Engineer: This site asks a binder to cover exposed hydrophobic side chains while also satisfying nearby charges and backbone polar groups. The target is a DUF2794 domain-containing protein from Alphaproteobacteria, and the binder is an antibody Fv, numbered sequentially along each chain.

Target: MVHVGEPQAPNPRSVQPVIAFSRHELMQILSVYGRKVAAGEWRDYAMDFLKERALFSIYARVSERPLYVVEKNPKLRNKQGQYMVINQQGRILKRGHDLAQVLRVLDPDLVVVG

Starting design: VH: QVQLQESGPGLVKPSETLSLTCTVSGFSIIGEYLHWVRQAPGKGLEWLGVIRDEGVIAYNTPFTSRLTISVDTSKNQFSLKLSSVTAADTAVYYCAREVTTALRHWGQGTLVTVSS VL: EIVLTQSPDFQSVTPKEKVTITCRASQSVFPFLHWYQQKPDQSPKLLIKHAKMLLSGIPSRFSGSGSGTDFTLTINSLEAEDAATYYCQQNIEQLRTFGQGTKLEIK

Predicted complex (target, then binder):
């Protein structure tokens, strides 16, 4: 419980904790995304920060379903890895511990040097 | 077609609670990122907070002690309550819907005046 | 908190001229930077999302550019109807912020 009378401090009881991508993770995803948008393959994206996972959803065009979803689920980090890419049919295309390696399923020529 | 409409009293006395409701049509609010933004007369836009379902994701820091945002999914509405208002809270209040990270849809806004 | 600083605060402009408005972020926000137009007595209207993506129905004279912390909204040939206040906004973090606004008036 946050002490009464501490100005400007967020009230932790009014904000539910969620899983989000870090800035570093976002930069990795956006590096792939930016190349694909420039090539005309992808058009839009959405992000969802949920209780147990974060989602980056990729859209090729106006449709009801994303073309790909990049997921972070920290509860899986000690299993097959917390990162995965899921296709439009709900099939996991790649899962692993290293986001850059998982993202290669979407961009096999991903350049590591930035 | 997506529409958002703010409603509530246009006049609130100092020290009382400002209460507004945003009624949404054209989409279900379930899973949507729903925002409140205000604009004092002659001033810029001031972001207040965002909620998804029944969980507030964030409040703007100056408002954390006075602001409550809530959702009523059965009525397709979400609401704002701001307690202990002063003249500084006089503003046009907007509700807005976030789509693909940007505030795509806005209500028309409602002026709330805090005056005796 | 990420602070967005727009420049200029106000500009008196002549129709048909090119207008440039800047937004500088206190830390990197690309591409989670959006531009809104607010005409007198109207709600804000989304013009550009993700720094560079022009929304459908927005005239092609509007464009967005920039990366990292520095962003620009350009109106290539100003029309009288473009007299409005323009705001940048970021949402790379859960705490969203707006720039202070840039007001354009017609000479």
């Amino acid at each position: 419980m946050v002490h009464v009378g501490e100005p400007q401090a967020p009230n932790p009881r009014s904000v539910q904790p969620v899983i989000a991508f870090s800035r570093h993770e976002l930069m990795q995803i956006l590096s792939v995304y930016g190349r694909k948008v420039a090539a005309g393959e992808w058009r839009d994206y959405a992000m969802d920060f949920l209780k147990e996972r974060a989602l980056f959803s990729i859209y090729a065009r106006v449709s009801e379903r994303p073309l790909y979803v990049v997921e972070k689920n920290p509860k899986l980090r000690n299993k097959q890895g917390q990162y995965m890419v899921i296709n439009q049919q709900g099939r996991i295309l790649k899962r692993g511990h290293d986001l850059a390696q998982v993202l290669r399923v979407l961009d096999p020529d991903l350049v590591v040097v930035g | 077609q997506v529409q958002l409409q703010e409603s509530g009293p246009g006049l609130v006395k100092p020290s009382e609670t400002l209460s507004l409701t945003c009624t949404v049509s054209g989409f279900s609010i379930i899973g949507e990122y729903l925002h409140w933004v205000r604009q004092a007369p002659g001033k810029g836009l001031e972001w207040l907070g965002v909620i998804r379902d029944e969980g507030v994701i964030a409040y703007n820091t100056p408002f954390t002690s006075r602001l409550t945002i809530s959702v009523d999914t059965s009525k397709n509405q979400f609401s704002l309550k701001l307690s202990s208002v002063t003249a500084a809270d006089t503003a046009v209040y907007y509700c807005a819907r976030e789509v693909t990270t940007a505030l795509r849809h806005w209500g028309q806004g409602t002026l709330v005046t805090v005056s005796s | 908190e990420i602070v967005l600083t727009q420049s200029p605060d106000f500009q008196s402009v002549t129709p048909k001229e090119k207008v440039t408005i800047t937004c500088r972020a206190s830390q990197s926000v690309f591409p989670f930077l959006h531009w809104y137009q607010q005409k007198p007595d109207q709600s804000p209207k989304l013009l550009i999302k993700h720094a560079k993506m022009l929304l459908s129905g927005i005239p092609s004279r509007f464009s967005g550019s920039g990366s990292g912390t520095d962003f620009t909204l350009t109106i290539n040939s100003l029309e009288a109807e473009d007299a409005a206040t323009y705001y940048c906004q970021q949402n790379i973090e859960q705490l969203r912020t707006f720039g202070q606004g840039t007001k354009l008036e017609i000479k």

Analyst: The structures and binding outcomes here are all predictions, with no measurements behind them. Initially, VL Phe32 rests against target Leu26, Leu30, Tyr45 and Met47. VL Glu93 forms a salt bridge with target Arg23, on a helix, and VL Lys49 forms another with target Asp44, on a strand. This design is the current lead.

Engineer: Does VL serine 28 to arginine strengthen binding?

Analyst: No, predicted binding gets weaker. The backbone of this CDR-L1 serine hydrogen-bonds to target Arg23, whereas the variant has no reliable placement. Repulsion between the two arginines is a plausible cause.

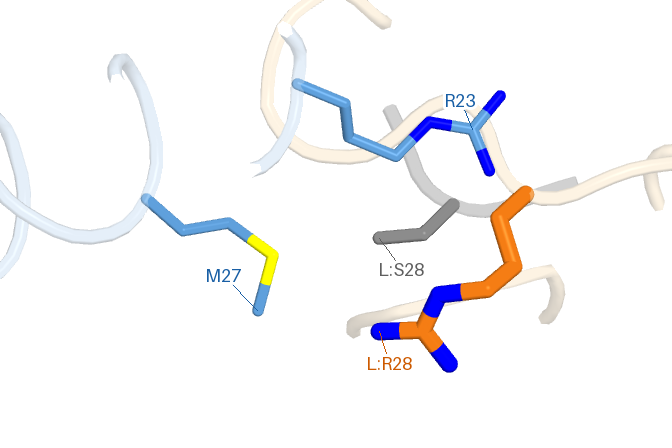
VL serine 28 to arginine near target Arg23 and Met27, with the old side chain gray, the new one orange and target residues blue. Throughout, dashed lines are the polar contacts of just the one model drawn; a bond that most other predictions lack is treated as absent in the text.

Engineer: Which direction does binding move with VH glutamate 54 to valine plus VL isoleucine 92 to leucine?

Analyst: Downward, in the prediction. VH Glu54 in CDR-H2 has no stable target contact, while VL Ile92 in CDR-L3 lies against target Arg23. The variant's pose is uncertain, and neither mutation can be blamed alone.

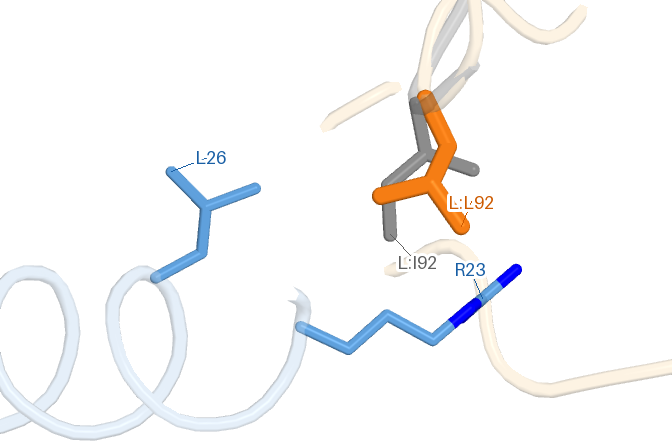
VL isoleucine 92 to leucine, overlaid on the earlier pose beside target Arg23 and Leu26.

Engineer: Is VL histidine 50 to phenylalanine bad news for binding?

Analyst: Yes, it's predicted to be bad news. This CDR-L2 histidine both touches and hydrogen-bonds to target Tyr45. Phenylalanine keeps a ring but cannot make that bond, which may be why no dependable complex emerges.

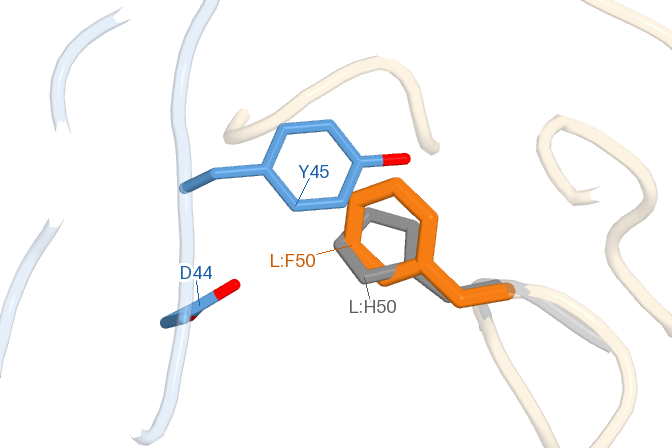
VL histidine 50 to phenylalanine, overlaid on the earlier pose beside target Asp44 and Tyr45.

Engineer: Does VH threonine 100 to serine strengthen binding?

Analyst: No, computed binding weakens. This CDR-H3 threonine sits against target Asp44 and Tyr45. Losing its methyl group may cost packing, though the variant's position is too uncertain to tell.

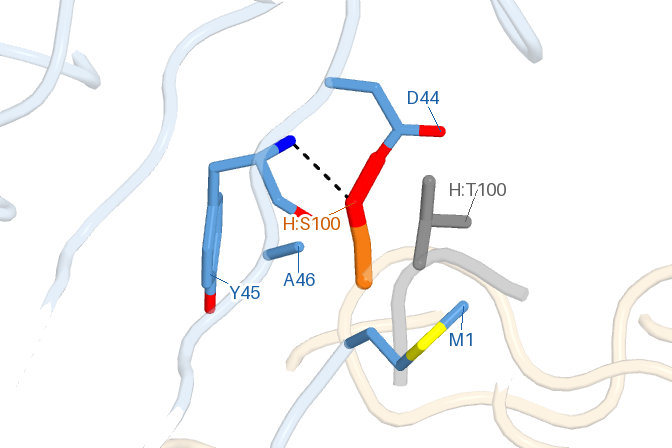
VH threonine 100 to serine near target Asp44, Tyr45 and Ala46.

Engineer: Where does binding go with VH threonine 101 to aspartate and VL methionine 53 to glutamate?

Analyst: Downward, as modelled. VH Thr101 in CDR-H3 contacts target Tyr45, and VL Met53 in CDR-L2 grazes target Arg43. The variant cannot be placed confidently. Two new negative charges in the region of target Asp44 could be unfavorable.

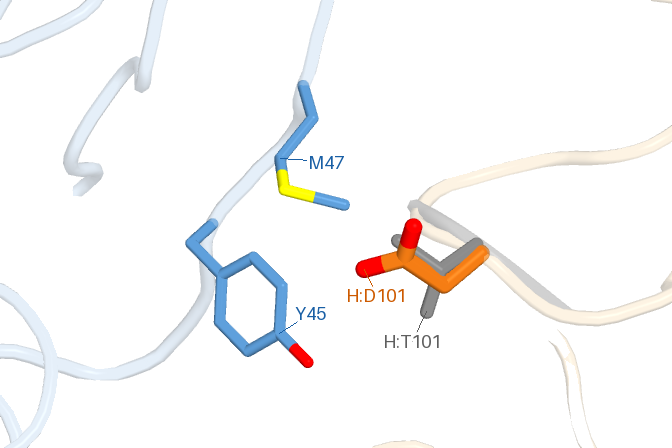
VH threonine 101 to aspartate, overlaid on the earlier pose beside target Tyr45 and Met47.

Engineer: Is VL serine 28 to tyrosine bad news?

Analyst: No, neither good nor bad in the prediction. The hydrogen bond to target Arg23 survives, presumably because it uses the binder's backbone, and VL Met53 gains contact with target Asp44. The current lead stays.

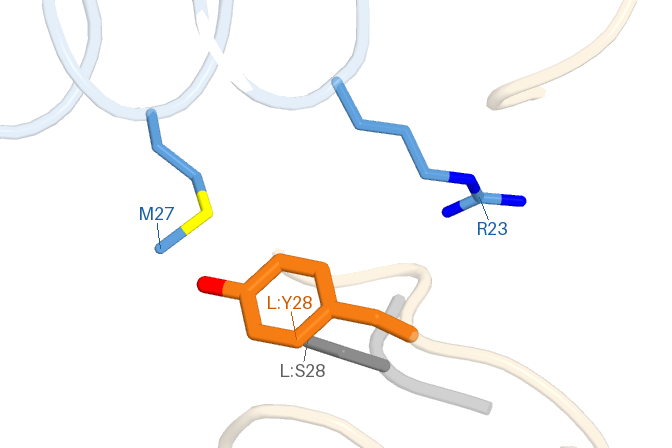
VL serine 28 to tyrosine near target Arg23 and Met27.

Engineer: Does VL isoleucine 92 to arginine strengthen binding?

Analyst: No, binding is expected to weaken. A hydrophobic side chain touching target Arg23 becomes a positive one, suggesting repulsion, although there is no trustworthy pose to confirm it.

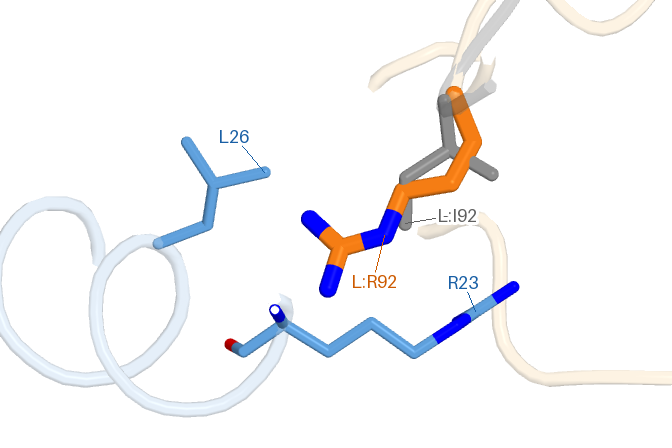
VL isoleucine 92 to arginine, overlaid on the earlier pose beside target Arg23 and Leu26.

Engineer: Which way does binding move with VH isoleucine 57 to methionine and VL lysine 49 to tyrosine?

Analyst: Downward, by prediction. VH Ile57 in CDR-H2 only brushes target Val15, but the framework lysine pairs with target Asp44. Losing that salt bridge is the likelier cause, though the mutations come together and the new pose is unresolved.

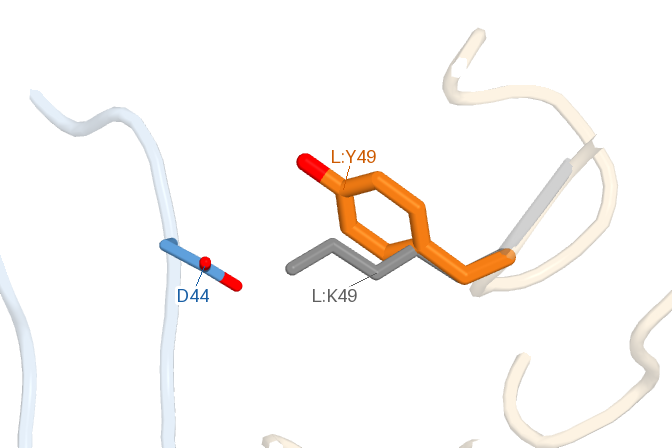
VL lysine 49 to tyrosine, overlaid on the earlier pose beside target Asp44.

Engineer: Is VH threonine 101 to asparagine with VL proline 31 to tyrosine bad news?

Analyst: No, it's very good news: predicted binding is far stronger, and this becomes the current lead. Where threonine touches target Tyr45, VH Asn101 meets target Ala46 and hydrogen-bonds to the backbone of target Met47. Its amide seems suited to that strand. In CDR-L1, proline's packing against target Leu30 gives way to tyrosine's glancing contact with target Leu30 and Tyr45, while neighboring VL Phe30 gains target Arg23 and Leu26. Either mutation could drive the gain.

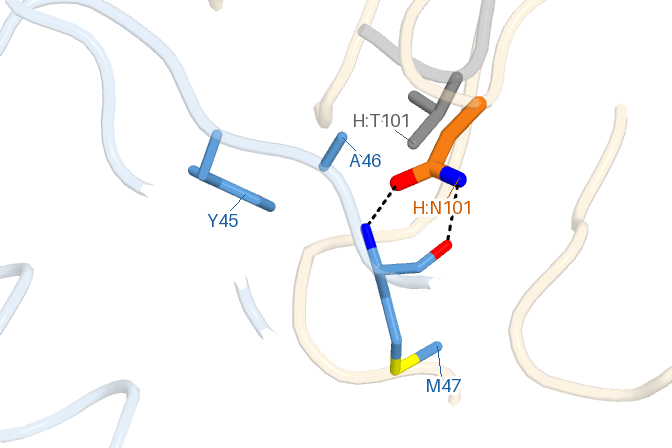
VH threonine 101 to asparagine near target Tyr45, Ala46 and Met47.

Engineer: Does VH threonine 100 to proline with VL phenylalanine 32 to leucine strengthen binding?

Analyst: No, modelled binding gets far weaker. VH Pro100 still touches target Ala46, and VL Leu32 in CDR-L1 still touches target Tyr45 and Met47. But the binder shifts, parting VL Phe30 from target Arg23 and VL Gln94 from target Val18. A constrained backbone or the missing aromatic ring could be responsible.

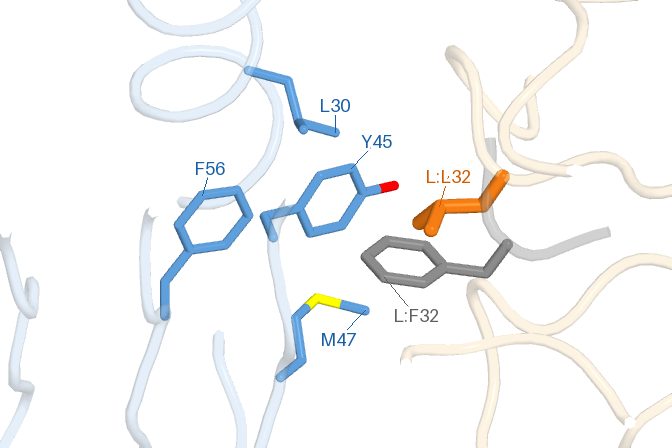
VL phenylalanine 32 to leucine among target Leu30, Tyr45, Met47 and Phe56.

Engineer: Which direction does binding take with VL valine 29 to glutamate and VL histidine 50 to tryptophan?

Analyst: Steeply downward, as computed. VL Glu29 in CDR-L1 loses valine's faint contact with target Arg23. VL Trp50 covers target Tyr45 and Met47 but lacks the hydrogen bond histidine makes to target Asp44 in the current lead. The pose moves, and VH Ile57 loses its backbone bond to target Gln16. Added bulk or charge may disturb the fit.

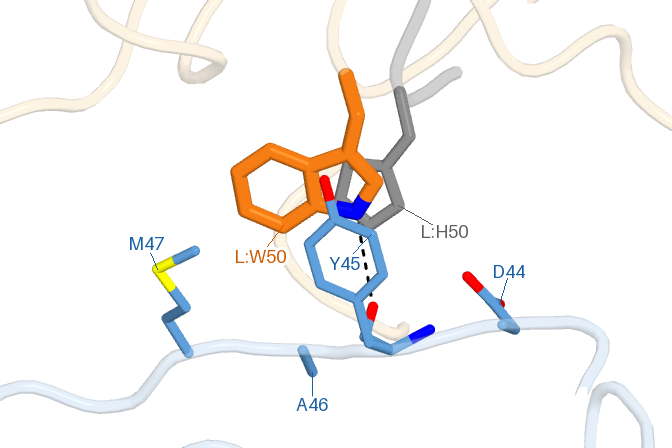
VL histidine 50 to tryptophan near target Asp44, Tyr45, Ala46 and Met47.

Engineer: Is VH tyrosine 59 to threonine plus VL isoleucine 92 to tryptophan bad news?

Analyst: No, predicted binding is about the same, so neither is kept. VL Trp92 packs against target Leu26 and Met47, which isoleucine only skims, but VL Gln27 and Ser28 lose their hydrogen bonds to target Arg23. In CDR-H2, VH Thr59 trades tyrosine's packing against target Pro12 for light contact with target Arg13 and Ser14. Gains and losses may cancel.

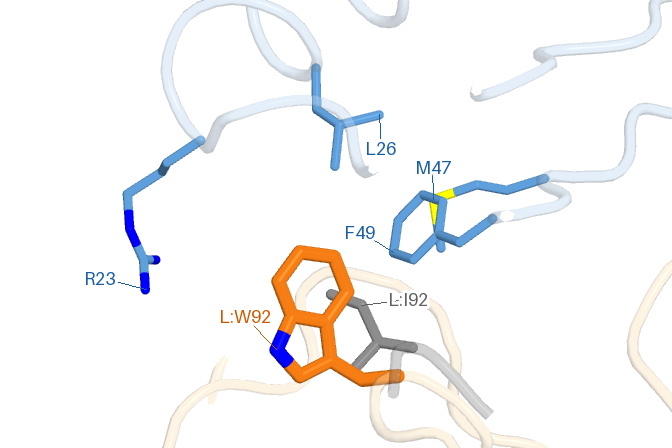
VL isoleucine 92 to tryptophan among target Arg23, Leu26, Met47 and Phe49.

Engineer: Does VH threonine 100 to arginine with VL glutamine 94 to leucine strengthen binding?

Analyst: Yes, it strengthens predicted binding, and both enter the current lead. VH Arg100 keeps contact with target Ala46, and adds a salt bridge to target Asp44, packing against target Tyr59 and a hydrogen bond to the backbone of target Ser63. In CDR-L3, VL Leu94 gives up glutamine's bond to the backbone of target Gln16, keeps target Val18 and reaches target Phe49. Charge pairing and hydrophobic burial may both help; this trial cannot separate them.

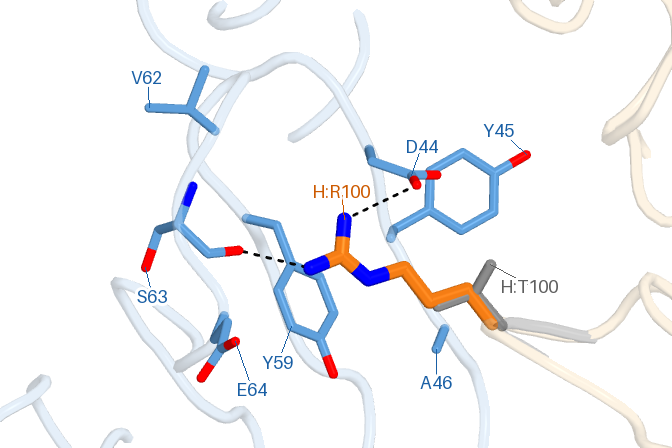
VH threonine 100 to arginine near target Asp44, Ala46, Tyr59 and Ser63.

Engineer: Which way does binding move with VL phenylalanine 30 to leucine?

Analyst: Upward, in the prediction, making this the current lead. The CDR-L1 leucine retains target Leu26 and Leu30 and exchanges target Arg23 for Met27. Target Arg23 now packs against VL Ile92 and forms a salt bridge with VL Glu93, suggesting that the smaller side chain leaves it room to settle.

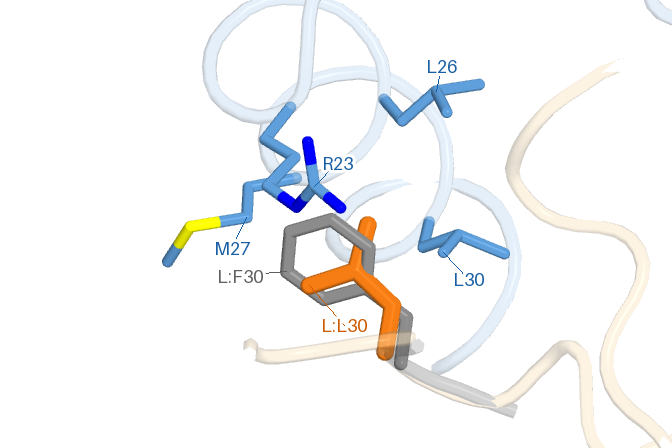
VL phenylalanine 30 to leucine beside target Arg23, Leu26, Met27 and Leu30.

Engineer: Is VL isoleucine 92 to aspartate bad news?

Analyst: Yes, it's bad news for computed binding. Aspartate replaces packing against target Arg23 and Leu26 with a salt bridge to that arginine, but VL Glu93 and Gln27 lose their bonds to it. The binder apparently sacrifices packing merely to swap one salt bridge for another.

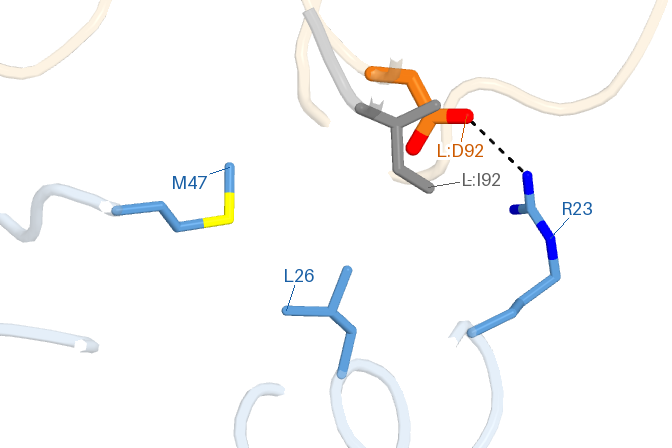
VL isoleucine 92 to aspartate near target Arg23, Leu26 and Met47.

Engineer: Does VH tyrosine 59 to leucine with VH arginine 100 to phenylalanine strengthen binding?

Analyst: No, predicted binding gets weaker. VH Phe100 touches target Asp44, Ala46 and Tyr59 but cannot form arginine's salt bridge. VH Leu59 loses the backbone hydrogen bonds to target Ser14, and neighboring contacts along that target loop rearrange. Either loss could matter.

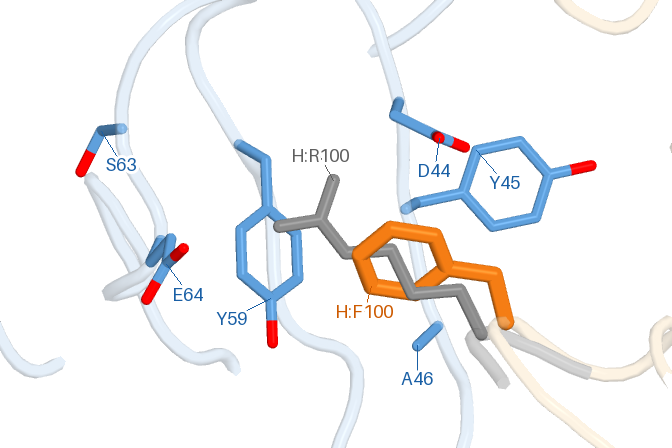
VH arginine 100 to phenylalanine near target Asp44, Ala46 and Tyr59.

Engineer: Where does binding go with VL leucine 30 to tyrosine and VL isoleucine 92 to methionine?

Analyst: Downward, as modelled. Both positions keep their packing partners, and VL Tyr30 adds target Arg23, but VL Glu93 loses its salt bridge and VH Asn101 its packing against target Met47. The ring may crowd target Arg23, as phenylalanine seems to, though methionine could contribute.

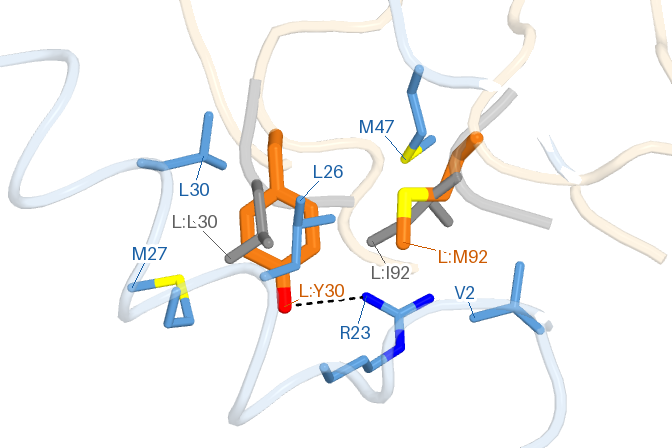
VL leucine 30 to tyrosine and VL isoleucine 92 to methionine near target Arg23, Leu26, Met27 and Leu30.

Engineer: Which design ranks best overall?

Analyst: The one carrying VH Arg100 and Asn101 with VL Leu30, Tyr31 and Leu94. It is predicted to bind far better than the start, with a confidently modelled interface.

Final design: VH: QVQLQESGPGLVKPSETLSLTCTVSGFSIIGEYLHWVRQAPGKGLEWLGVIRDEGVIAYNTPFTSRLTISVDTSKNQFSLKLSSVTAADTAVYYCAREVRNALRHWGQGTLVTVSS VL: EIVLTQSPDFQSVTPKEKVTITCRASQSVLYFLHWYQQKPDQSPKLLIKHAKMLLSGIPSRFSGSGSGTDFTLTINSLEAEDAATYYCQQNIELLRTFGQGTKLEIK

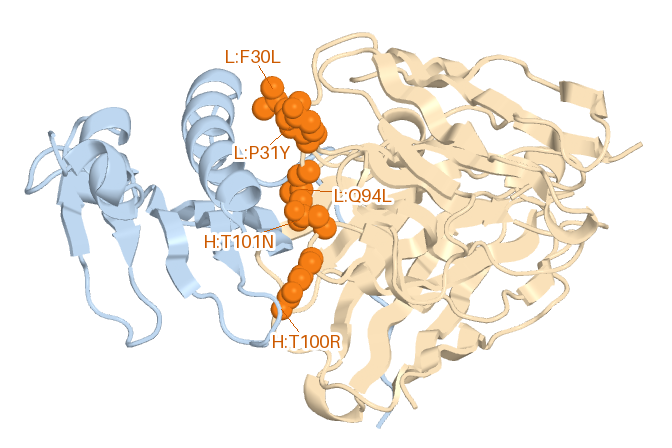
The final complex, with the target pale blue, the binder pale orange and side chains that differ from the start as orange spheres.

Engineer: What does this target want from a binder?

Analyst: Along the target's strands, the predictions favor positive side chains at VH 100 and VL 49 for target Asp44, a neutral amide at VH 101 for the backbone of target Met47, and a hydrophobe at VL 94 for target Val18 and Phe49. They also favor keeping VL Phe32 and His50 against target Tyr45, and the backbone pairing of VH Ile57 and Tyr59 with target Gln16 and Ser14. Most of these preferences rest on paired mutations.

At the target's helix, they favor leucine at VL 30 and a hydrophobe such as isoleucine at VL 92, leaving target Arg23 free to pair with VL Glu93. They disfavor arginine at VL 28, either charge at VL 92, aromatic rings at VL 30, and larger, less polar rings at VL 50.